An acidic helical surface is awkward to bind, because its carboxylates are well solvated and a partner that covers them must replace the water it drives off. This site on an SIS domain-containing protein from the Terrabacteria group posed that problem, with nonpolar side chains and polar loops close by. The binder was a nanobody, numbered here sequentially along the chain rather than by an antibody scheme. All structures and changes in binding were predictions, not measurements.

The target sequence was MTSQRLREMLDEHLESAGMLANVFPAVEALGDAICEALGNGNQIITFGNGGSAAEAGHLAAELLGRAGREREPLAAIALNADAATVTAIANDYGYAEVFARQVRGLANAGDIVLGISTSGRSENVLRGLRAGHDAGAVTALLTGDAGTQGSDGVDHLVGVPSSSTSRIQELHLIVVHLLCEIVDAWAMDQGGASTRPRPKASAAAPSRPARSPSSAGRTSRSRTN

The starting nanobody was QVQLQESGGGLVQAGGSLRLSCAASGYTFSDFNFGWYRQAPGKEREFVAAIHWNGMTGYADSVKGRFTISRDNAKNTVYLQMNSLKPEDTAVYYCAARKPDDEFTRYWGQGTQVTVSS

Predicted structure:
Amino acid sequence: MTSQRLREMLDEHLESAGMLANVFPAVEALGDAICEALGNGNQIITFGNGGSAAEAGHLAAELLGRAGREREPLAAIALNADAATVTAIANDYGYAEVFARQVRGLANAGDIVLGISTSGRSENVLRGLRAGHDAGAVTALLTGDAGTQGSDGVDHLVGVPSSSTSRIQELHLIVVHLLCEIVDAWAMDQGGASTRPRPKASAAAPSRPARSPSSAGRTSRSRTN
Amino acid sequence: QVQLQESGGGLVQAGGSLRLSCAASGYTFSDFNFGWYRQAPGKEREFVAAIHWNGMTGYADSVKGRFTISRDNAKNTVYLQMNSLKPEDTAVYYCAARKPDDEFTRYWGQGTQVTVSS
């Protein structure tokens, strides 16, 4: 009984994972957008609920730490990470606002705002993505079958081929690692250096690259530092 | 409620080809995900190929490039085209169906024997 149930769960994973290459074009497009943002001095902002919050944190940790190869830290932040911020916003503005309010305070034009939602319908995730769009960020959603039908407002949609939350989250972790591999490969081509991270002498003076269109878009997949 | 019947198995020499069919009956075919599995004597059943309701396909590494899954919604039939067969492909092949929003219900066929001789 229990062994057969566990085998059925594994079989479901294998079926869905066996189809995952079908979303590689979307994963590659998102990975390229992440590399472009990082190369322009922008950051990656991630968020989700429950197990998807853990996956959002996982991606941010692999960018700030490292996934597998030695390289410079890359700018990322998971909005689930600061419990004081989450509880303050939830208490004062409602749980639907916990990501959107942080995005409004933190995102710059050209940043990546990446939500993770198995259903694609979590109100706090959708509001966070909307806030990212309004800030001029590139928006992305990792989701499953149901989310591909209601998320036409994001720049990058990665819908893994499953309707089961557990299977979707398993596949999302694979996608996180695939994105990290794309970023690591890009970082090796750059010699491990980020673009123009050199601020003025004052720690408060350096800001992200200017918001002009010419500074934001010029260096897509460029080998220049 | 879904009933699955495999056909097309048999004996074939290494390097040969077979096409398996899985005819589905009962209720709505077009909403289902389908898969092929196989079980060799003394081994656990293993995943071979899957086809999603939206047409996406996926394969086990051991069969990539040799096997092709397809579906014909008008005929309520799923196919497995098996090329460049090896003795290691000898097994009973099972068709399985799952409705996407019912993760716990899976329907199985009776299986069809494929034997690949050296």
């Amino acid at each position: 009984m229990t062994s057969q149930r566990l085998r059925e769960m594994l079989d479901e994973h294998l079926e869905s994972a066996g189809m995952l290459a079908n979303v590689f074009p979307a994963v590659e497009a998102l990975g390229d957008a992440i590399c472009e943002a990082l190369g322009n001095g922008n950051q990656i902002i991630t968020f989700g609920n429950g197990g998807s919050a853990a996956e959002a944190g996982h991606l941010a940790a692999e960018l700030l730490g490292r996934a597998g190869r030695e390289r410079e830290p890359l700018a990322a932040i998971a909005l689930n990470a600061d419990a004081a911020t989450v509880t303050a916003i939830a208490n004062d503005y409602g749980y639907a606002e916990v990501f959107a309010r942080q995005v409004r305070g933190l995102a710059n034009a050209g940043d990546i705002v990446l939500g993770i939602s198995t259903s694609g319908r979590s109100e706090n995730v959708l509001r966070g993505l909307r806030a990212g769009h309004d800030a001029g960020a590139v928006t992305a959603l990792l989701t499953g079958d149901a989310g591909t039908q209601g998320s036409d407002g994001v720049d990058h949609l990665v819908g893994v081929p499953s309707s089961s939350t557990s299977r979707i989250q398993e596949l999302h972790l694979i996608v996180v690692h695939l994105l990290c591999e794309i970023v690591d490969a890009w970082a090796m081509d750059q010699g491990g250096a980020s673009t123009r991270p050199r601020p003025k002498a004052s720690a408060a003076a350096p800001s992200r690259p200017a918001r002009s269109p010419s500074s934001a878009g010029r260096t897509s997949r460029s080998r220049t530092n | 409620q879904v009933q699955l019947q495999e056909s097309g198995g048999g004996l074939v020499q290494a390097g040969g080809s077979l096409r398996l069919s899985c005819a589905a009956s009962g209720y709505t075919f077009s909403d289902f995900n389908f898969g092929w599995y196989r079980q060799a004597p003394g081994k656990e059943r293993e995943f071979v190929a899957a086809i999603h309701w939206n047409g996406m396909t996926g394969y086990a590494d051991s069969v990539k490039g040799r096997f092709t899954i397809s579906r014909d919604n008008a005929k309520n039939t799923v196919y497995l085209q098996m090329n460049s067969l090896k003795p290691e492909d000898t097994a009973v092949y099972y068709c399985a169906a799952r409705k996407p929003d019912d993760e716990f219900t899976r329907y199985w066929g009776q299986g069809t024997q494929v034997t690949v001789s050296s």

In the starting model, framework residues Tyr37 and Phe47 lay against the target helix carrying Asp11, Leu14 and Glu15, while framework Glu44 paired with the target's Arg7. From CDR3, Arg98 formed a salt bridge to the target's Glu15, and Arg106 to Asp11 and Glu15. From CDR2, His52 and Met56 between them covered the target's Met19, Asn22 and Pro161. This design was the initial reference, and each mutant was compared with the best design found up to that point.

The CDR3 mutations R98E and R106V were predicted to weaken binding severely, and no reliable complex could be modelled. Both arginines had paired with the target's Glu15. Glutamate would bring like charge to that acidic helix and valine could compensate none of it, so electrostatics was the likely cause.

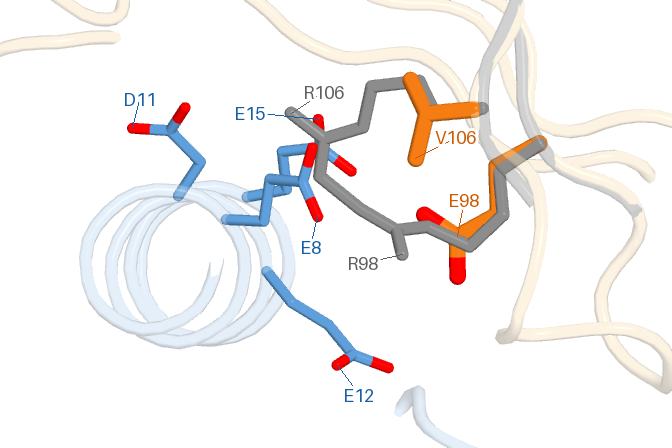
R98E and R106V are overlaid on the earlier pose near target Glu8, Asp11, Glu12 and Glu15, with old side chains gray, new ones orange and target residues blue. In every panel, a dashed line is a polar contact in that particular model; a bond that most other predictions lack is treated as absent in the text.

M56Y with P100K was expected to help, and this mutant became the reference. In CDR2, Met56 had packed against the target's Asn22 and Pro161, whereas Tyr56 covered Met19, Asn22 and Val23, a largely nonpolar patch suited to a broad ring. In CDR3, Pro100 had only grazed the target's Ser163, but Lys100 made a backbone hydrogen bond to it. Either change could have supplied the gain, which came even though the binder's Arg98 lost its salt bridge to Glu15.

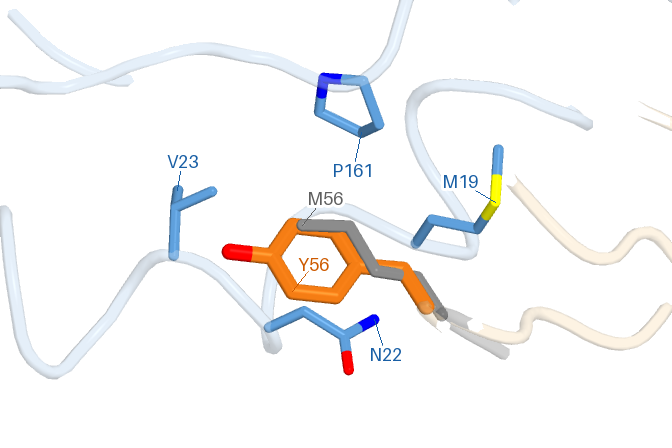
M56Y is shown with target Met19, Asn22, Val23 and Pro161.

Combining H52Y and Y56A in CDR2 was computed to be highly unfavorable, leaving no dependable pose. His52 had sat against the target's Met19 and Pro161 while hydrogen bonding to Asp145. A longer tyrosine may not have fitted there, and alanine would have given up most of the surface that Tyr56 covered.

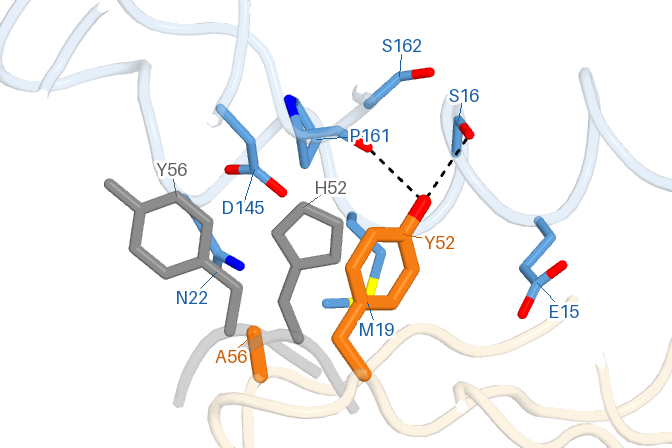
H52Y and Y56A are shown with target residues including Met19, Asn22, Asp145 and Pro161.

The triple mutant H52R, W53Y, Y56M was predicted to be harmful. Arg52 kept the packing against the target's Met19 and Pro161 and replaced the hydrogen bond to Asp145 with a salt bridge. However, Trp53 had packed against and hydrogen bonded to that same aspartate, which Tyr53 scarcely reached, and Met56 touched Pro161 but not Val23. The new ion pair, and another between framework Arg45 and target Asp11, apparently did not offset the losses.

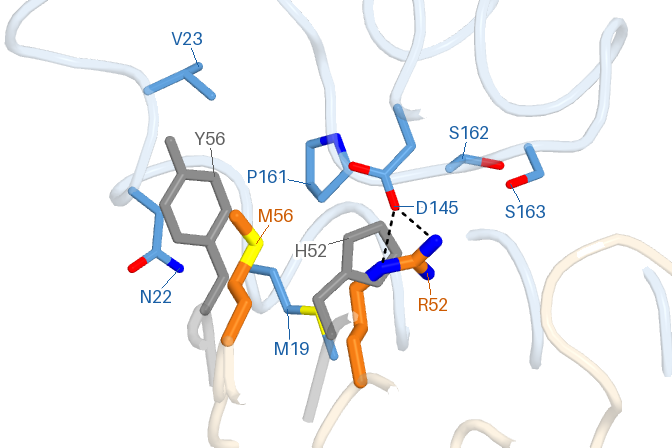
H52R and Y56M are shown with target residues including Met19, Val23, Asp145 and Pro161.

N33Y and H52V together were expected to hurt badly, and the nanobody could not be placed with confidence. Asn33, in CDR1, had lain just within reach of the target's Asp145 and Ser163, where tyrosine might have been crowded. Valine at 52 had no polar group to replace the histidine's bond to Asp145.

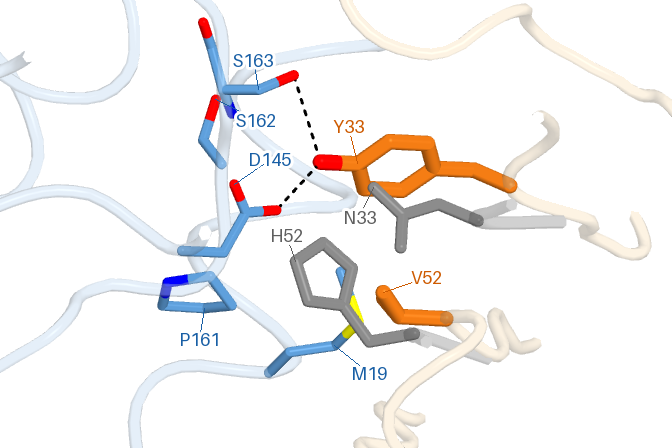
H52V and N33Y are shown with target Met19, Asp145, Pro161, Ser162 and Ser163.

F32L, Y59E and E103P were jointly predicted to strengthen binding, and all were carried into the reference. Position 32 in CDR1 had no persistent contact before or after, and Glu59 in CDR2 gained only a glancing one with the target's Gly18. In CDR3, Pro103 gave up the glutamate's packing on target Ser164 and hydrogen bond to Thr165, merely brushing Glu12, Ser163 and Ser164. Meanwhile the binder's Arg98 switched its salt bridge from Glu12 back to Glu15, and Arg106 gained one to Glu8. Removing a negative charge near the acidic helix may have let the arginines settle, although no mutation was tested alone.

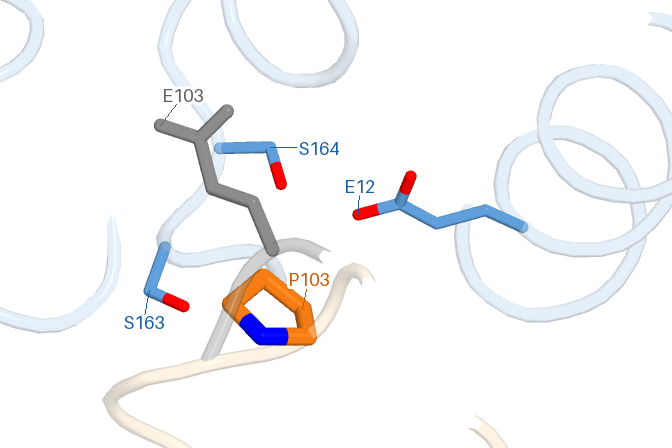
E103P is shown with target Glu12, Ser163 and Ser164, the old binder being overlaid on the new pose.

For H52F, Y56S and R106D, the computed effect was strongly unfavorable, with no credible binding mode. Phenylalanine could not hydrogen bond to the target's Asp145, and serine was too small to cover the Met19 patch. Aspartate reversed the charge of a residue that had paired with the target's Glu8, Asp11 and Glu15. Any of these could have been enough.

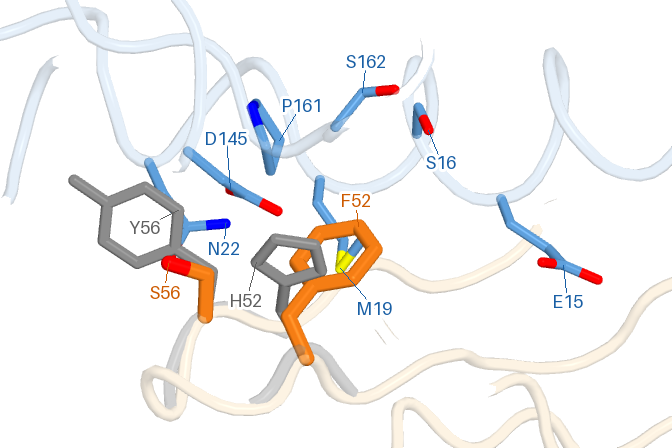
H52F and Y56S are overlaid on the earlier pose near target residues including Met19, Asn22, Asp145 and Pro161.

The neighboring CDR2 mutations Y56V and T57S were predicted to be very harmful, and the pose became uncertain. Thr57 had bonded to the target's Asn22 through its backbone, which serine could in principle also do. Suspicion therefore fell more on valine, which was nonpolar but probably too short to span the target's Met19, Val23 and Pro161 as Tyr56 now did.

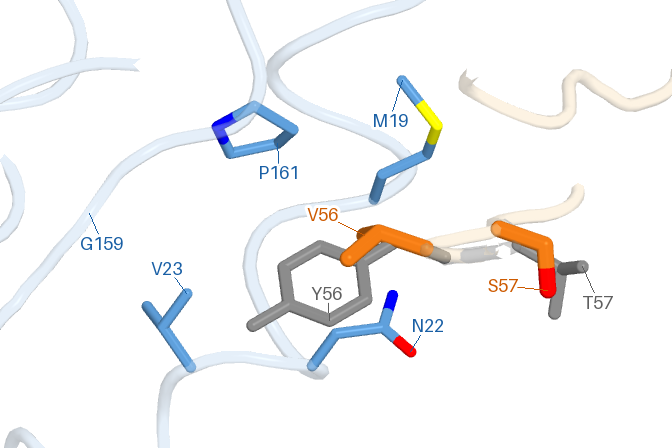
Y56V and T57S are overlaid on the earlier pose near target Met19, Asn22, Val23, Gly159 and Pro161.

I51M with R98H was predicted to be harmless, though no better, so the reference stood. Both residues at CDR2 position 51 only skimmed the target's Met19. His98 lost the arginine's packing on Glu12 and salt bridge to Glu15, and the binder's Arg106 also let go of Glu8 and Asp11. The contacts did not explain why this cost so little, but Arg98 appeared replaceable in this setting.

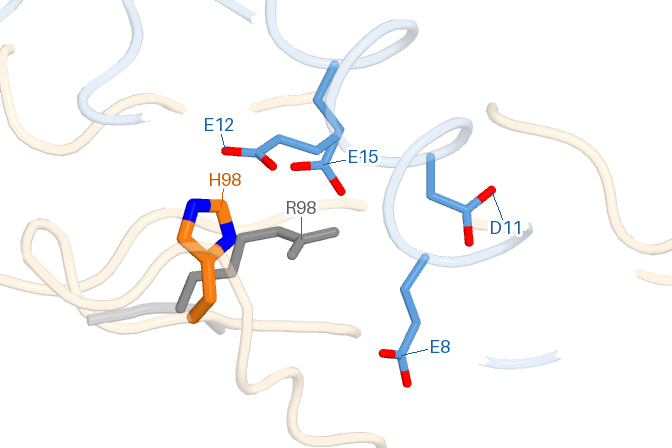
R98H is shown with target Glu8, Asp11, Glu12 and Glu15.

Pairing R98T with R106M was expected to hurt greatly, and no convincing complex emerged. The arginines' salt bridges to the target's Glu8, Asp11 and Glu15 were no longer possible. Since neither replacement was acidic, the result suggested that removing both positive charges was damaging even without added repulsion.

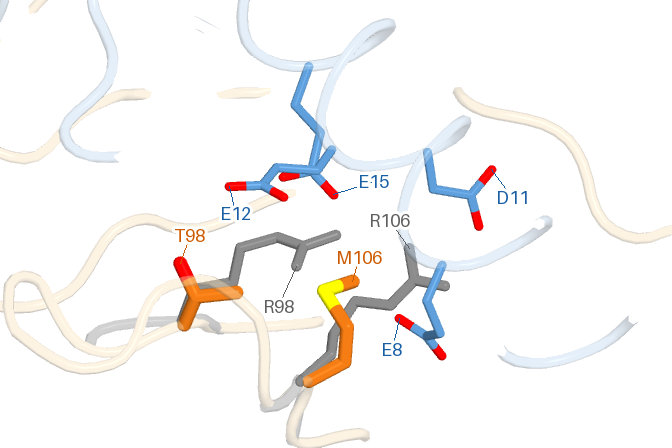
R98T and R106M are overlaid on the earlier pose near target Glu8, Asp11, Glu12 and Glu15.

Y56M, R98H and K100P in combination were predicted to weaken binding sharply, without a trustworthy pose. This undid the earlier gain, removing the ring from the target's Met19 patch and putting proline, which has no backbone NH, at the position that bonded to Ser163. Each of these residues had appeared in a well-defined complex before, so their costs may have accumulated.

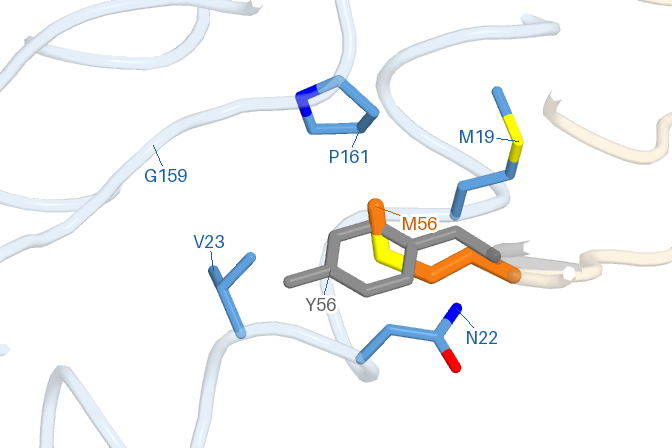
Y56M is shown with target Met19, Asn22, Val23, Gly159 and Pro161.

The mutant carrying W53Y and R106N was computed to be unfavorable. Tyr53 preserved the tryptophan's packing and hydrogen bond at the target's Asp145 but lost its contact with Gln149. Asn106 offered only a hydrogen bond to Glu15 in place of the arginine's salt bridges along the helix. The binder's Tyr37 and Arg98 found new bonds to the target backbone, but these apparently did not make up for the lost charge and smaller ring.

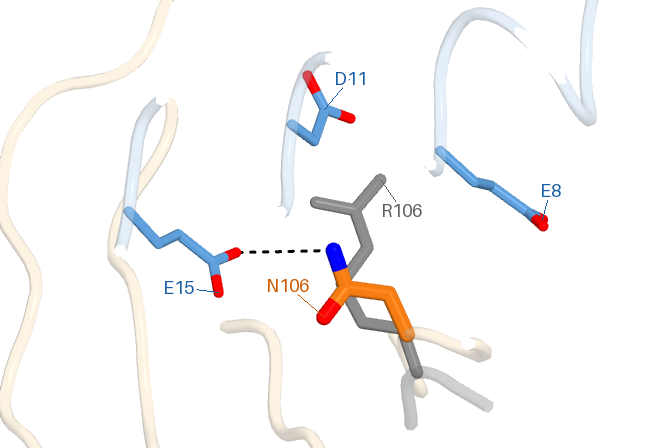
R106N is shown with target Glu8, Asp11 and Glu15.

H52Y alongside Y56H was expected to hurt substantially, and the model gave no clear placement. This exchanged the two CDR2 rings, putting the larger where His52 had met the target's Asp145 and the smaller, more polar one over Met19 and Val23. Aromatic character alone did not seem sufficient.

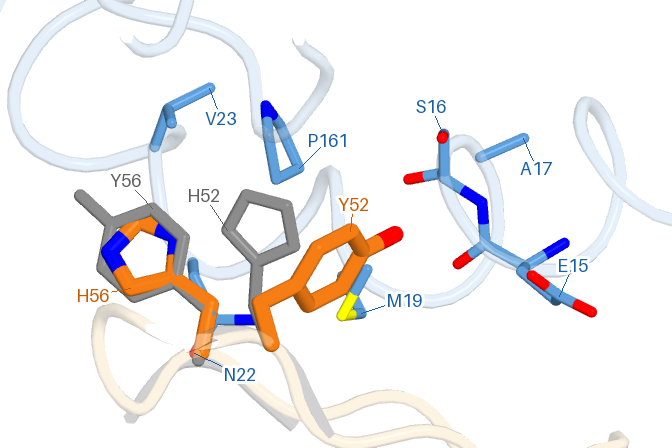
H52Y and Y56H are overlaid on the earlier pose near target residues including Met19, Asn22, Val23 and Pro161.

With Y56S, F104Q and R106H, binding was predicted to weaken greatly, and the complex was poorly defined. Phe104, in CDR3, had made only marginal contact with the target's Arg5. The likelier causes were the loss of Tyr56 from the Met19 patch and the replacement of Arg106 by a shorter, mostly neutral histidine facing the target's carboxylates.

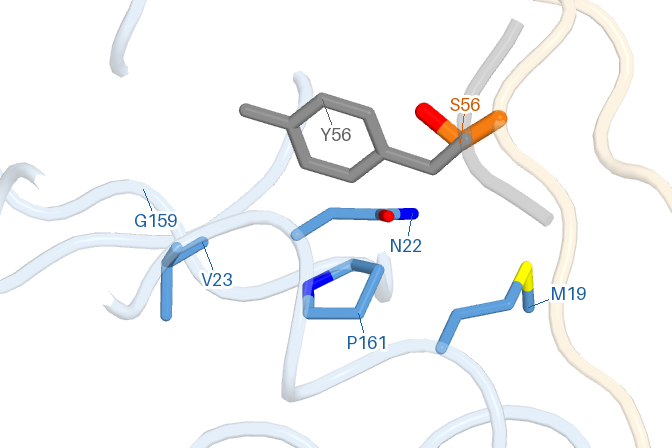
Y56S is shown with target Met19, Asn22, Val23, Gly159 and Pro161.

H52V plus G58L, both in CDR2, was computed to be very unfavorable and yielded no reliable pose. Valine again removed the hydrogen bond to the target's Asp145. Gly58 had lightly touched the target's Gly18 and Met19, and a glycine so near a helix may have left no room for leucine.

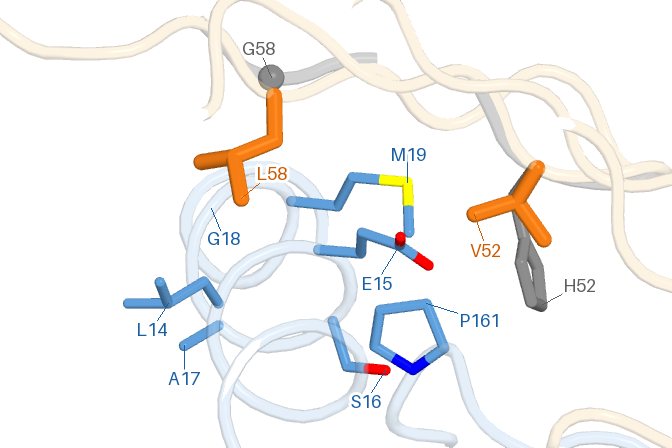
H52V and G58L are overlaid on the earlier pose near target residues including Glu15, Gly18, Met19 and Pro161.

The CDR3 mutations K100A and F104S were predicted to strengthen binding considerably, making this mutant the reference. Ala100 kept the backbone hydrogen bond to the target's Ser163, so that bond did not need the lysine side chain. Ser104 lost the phenylalanine's slight contact with target Arg5 and made no lasting one of its own. Trimming large side chains that contributed little may have helped the loop settle, but the contacts did not account for a gain this large.

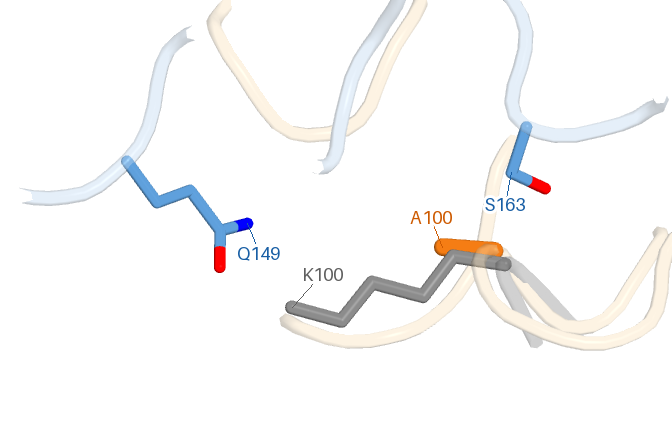
K100A is shown with target Gln149 and Ser163.

Y56N together with D101E was predicted to be very harmful, and no confident placement was found. Asp101, in CDR3, had hardly touched the target's Ser163, and glutamate preserved its charge. The more probable cause was the small, polar asparagine, a poor substitute for tyrosine across the target's Met19, Val23 and Pro161.

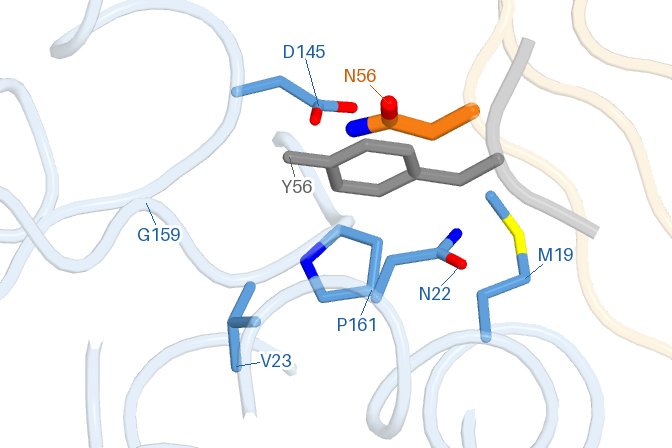
Y56N is shown with target residues including Met19, Asn22, Val23 and Pro161.

The best design overall was the one obtained with K100A and F104S. It differed from the start by F32L, M56Y, Y59E, P100A, E103P and F104S, had a confidently modelled interface, and was predicted to bind far better.

Its sequence was QVQLQESGGGLVQAGGSLRLSCAASGYTFSDLNFGWYRQAPGKEREFVAAIHWNGYTGEADSVKGRFTISRDNAKNTVYLQMNSLKPEDTAVYYCAARKADDPSTRYWGQGTQVTVSS

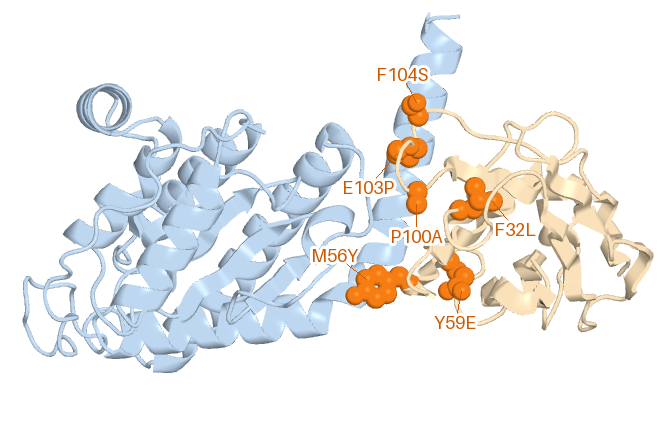
The whole final complex is shown with the target pale blue, the binder pale orange and side chains that differ from the start as orange spheres.

On the target's acidic helix, the predictions favored positive charge, particularly binder Arg106 reaching Glu8, Asp11 and Glu15. Arg98 supported it, although histidine was tolerated there once. Framework Tyr37 and Phe47, with CDR2 Ala50, packed along the same helix, and Glu44 paired with the target's Arg7, but these binder positions were never varied.

Over the target's Met19, Asn22, Val23 and Pro161, the models favored a broad ring at binder position 56, with tyrosine the best residue tried. Beside it they preferred His52 and Trp53, which combined packing with hydrogen bonds to the target's Asp145. Binder positions 57 and 100 contributed backbone bonds to Asn22 and Ser163, and small residues served well at 100 and 104.

Since mutations always came in groups, these preferences remained inferences. The predictions argued against losing both CDR3 arginines, placing acidic residues opposite the target's carboxylates, shrinking binder position 56, or putting a nonpolar residue or tyrosine at 52.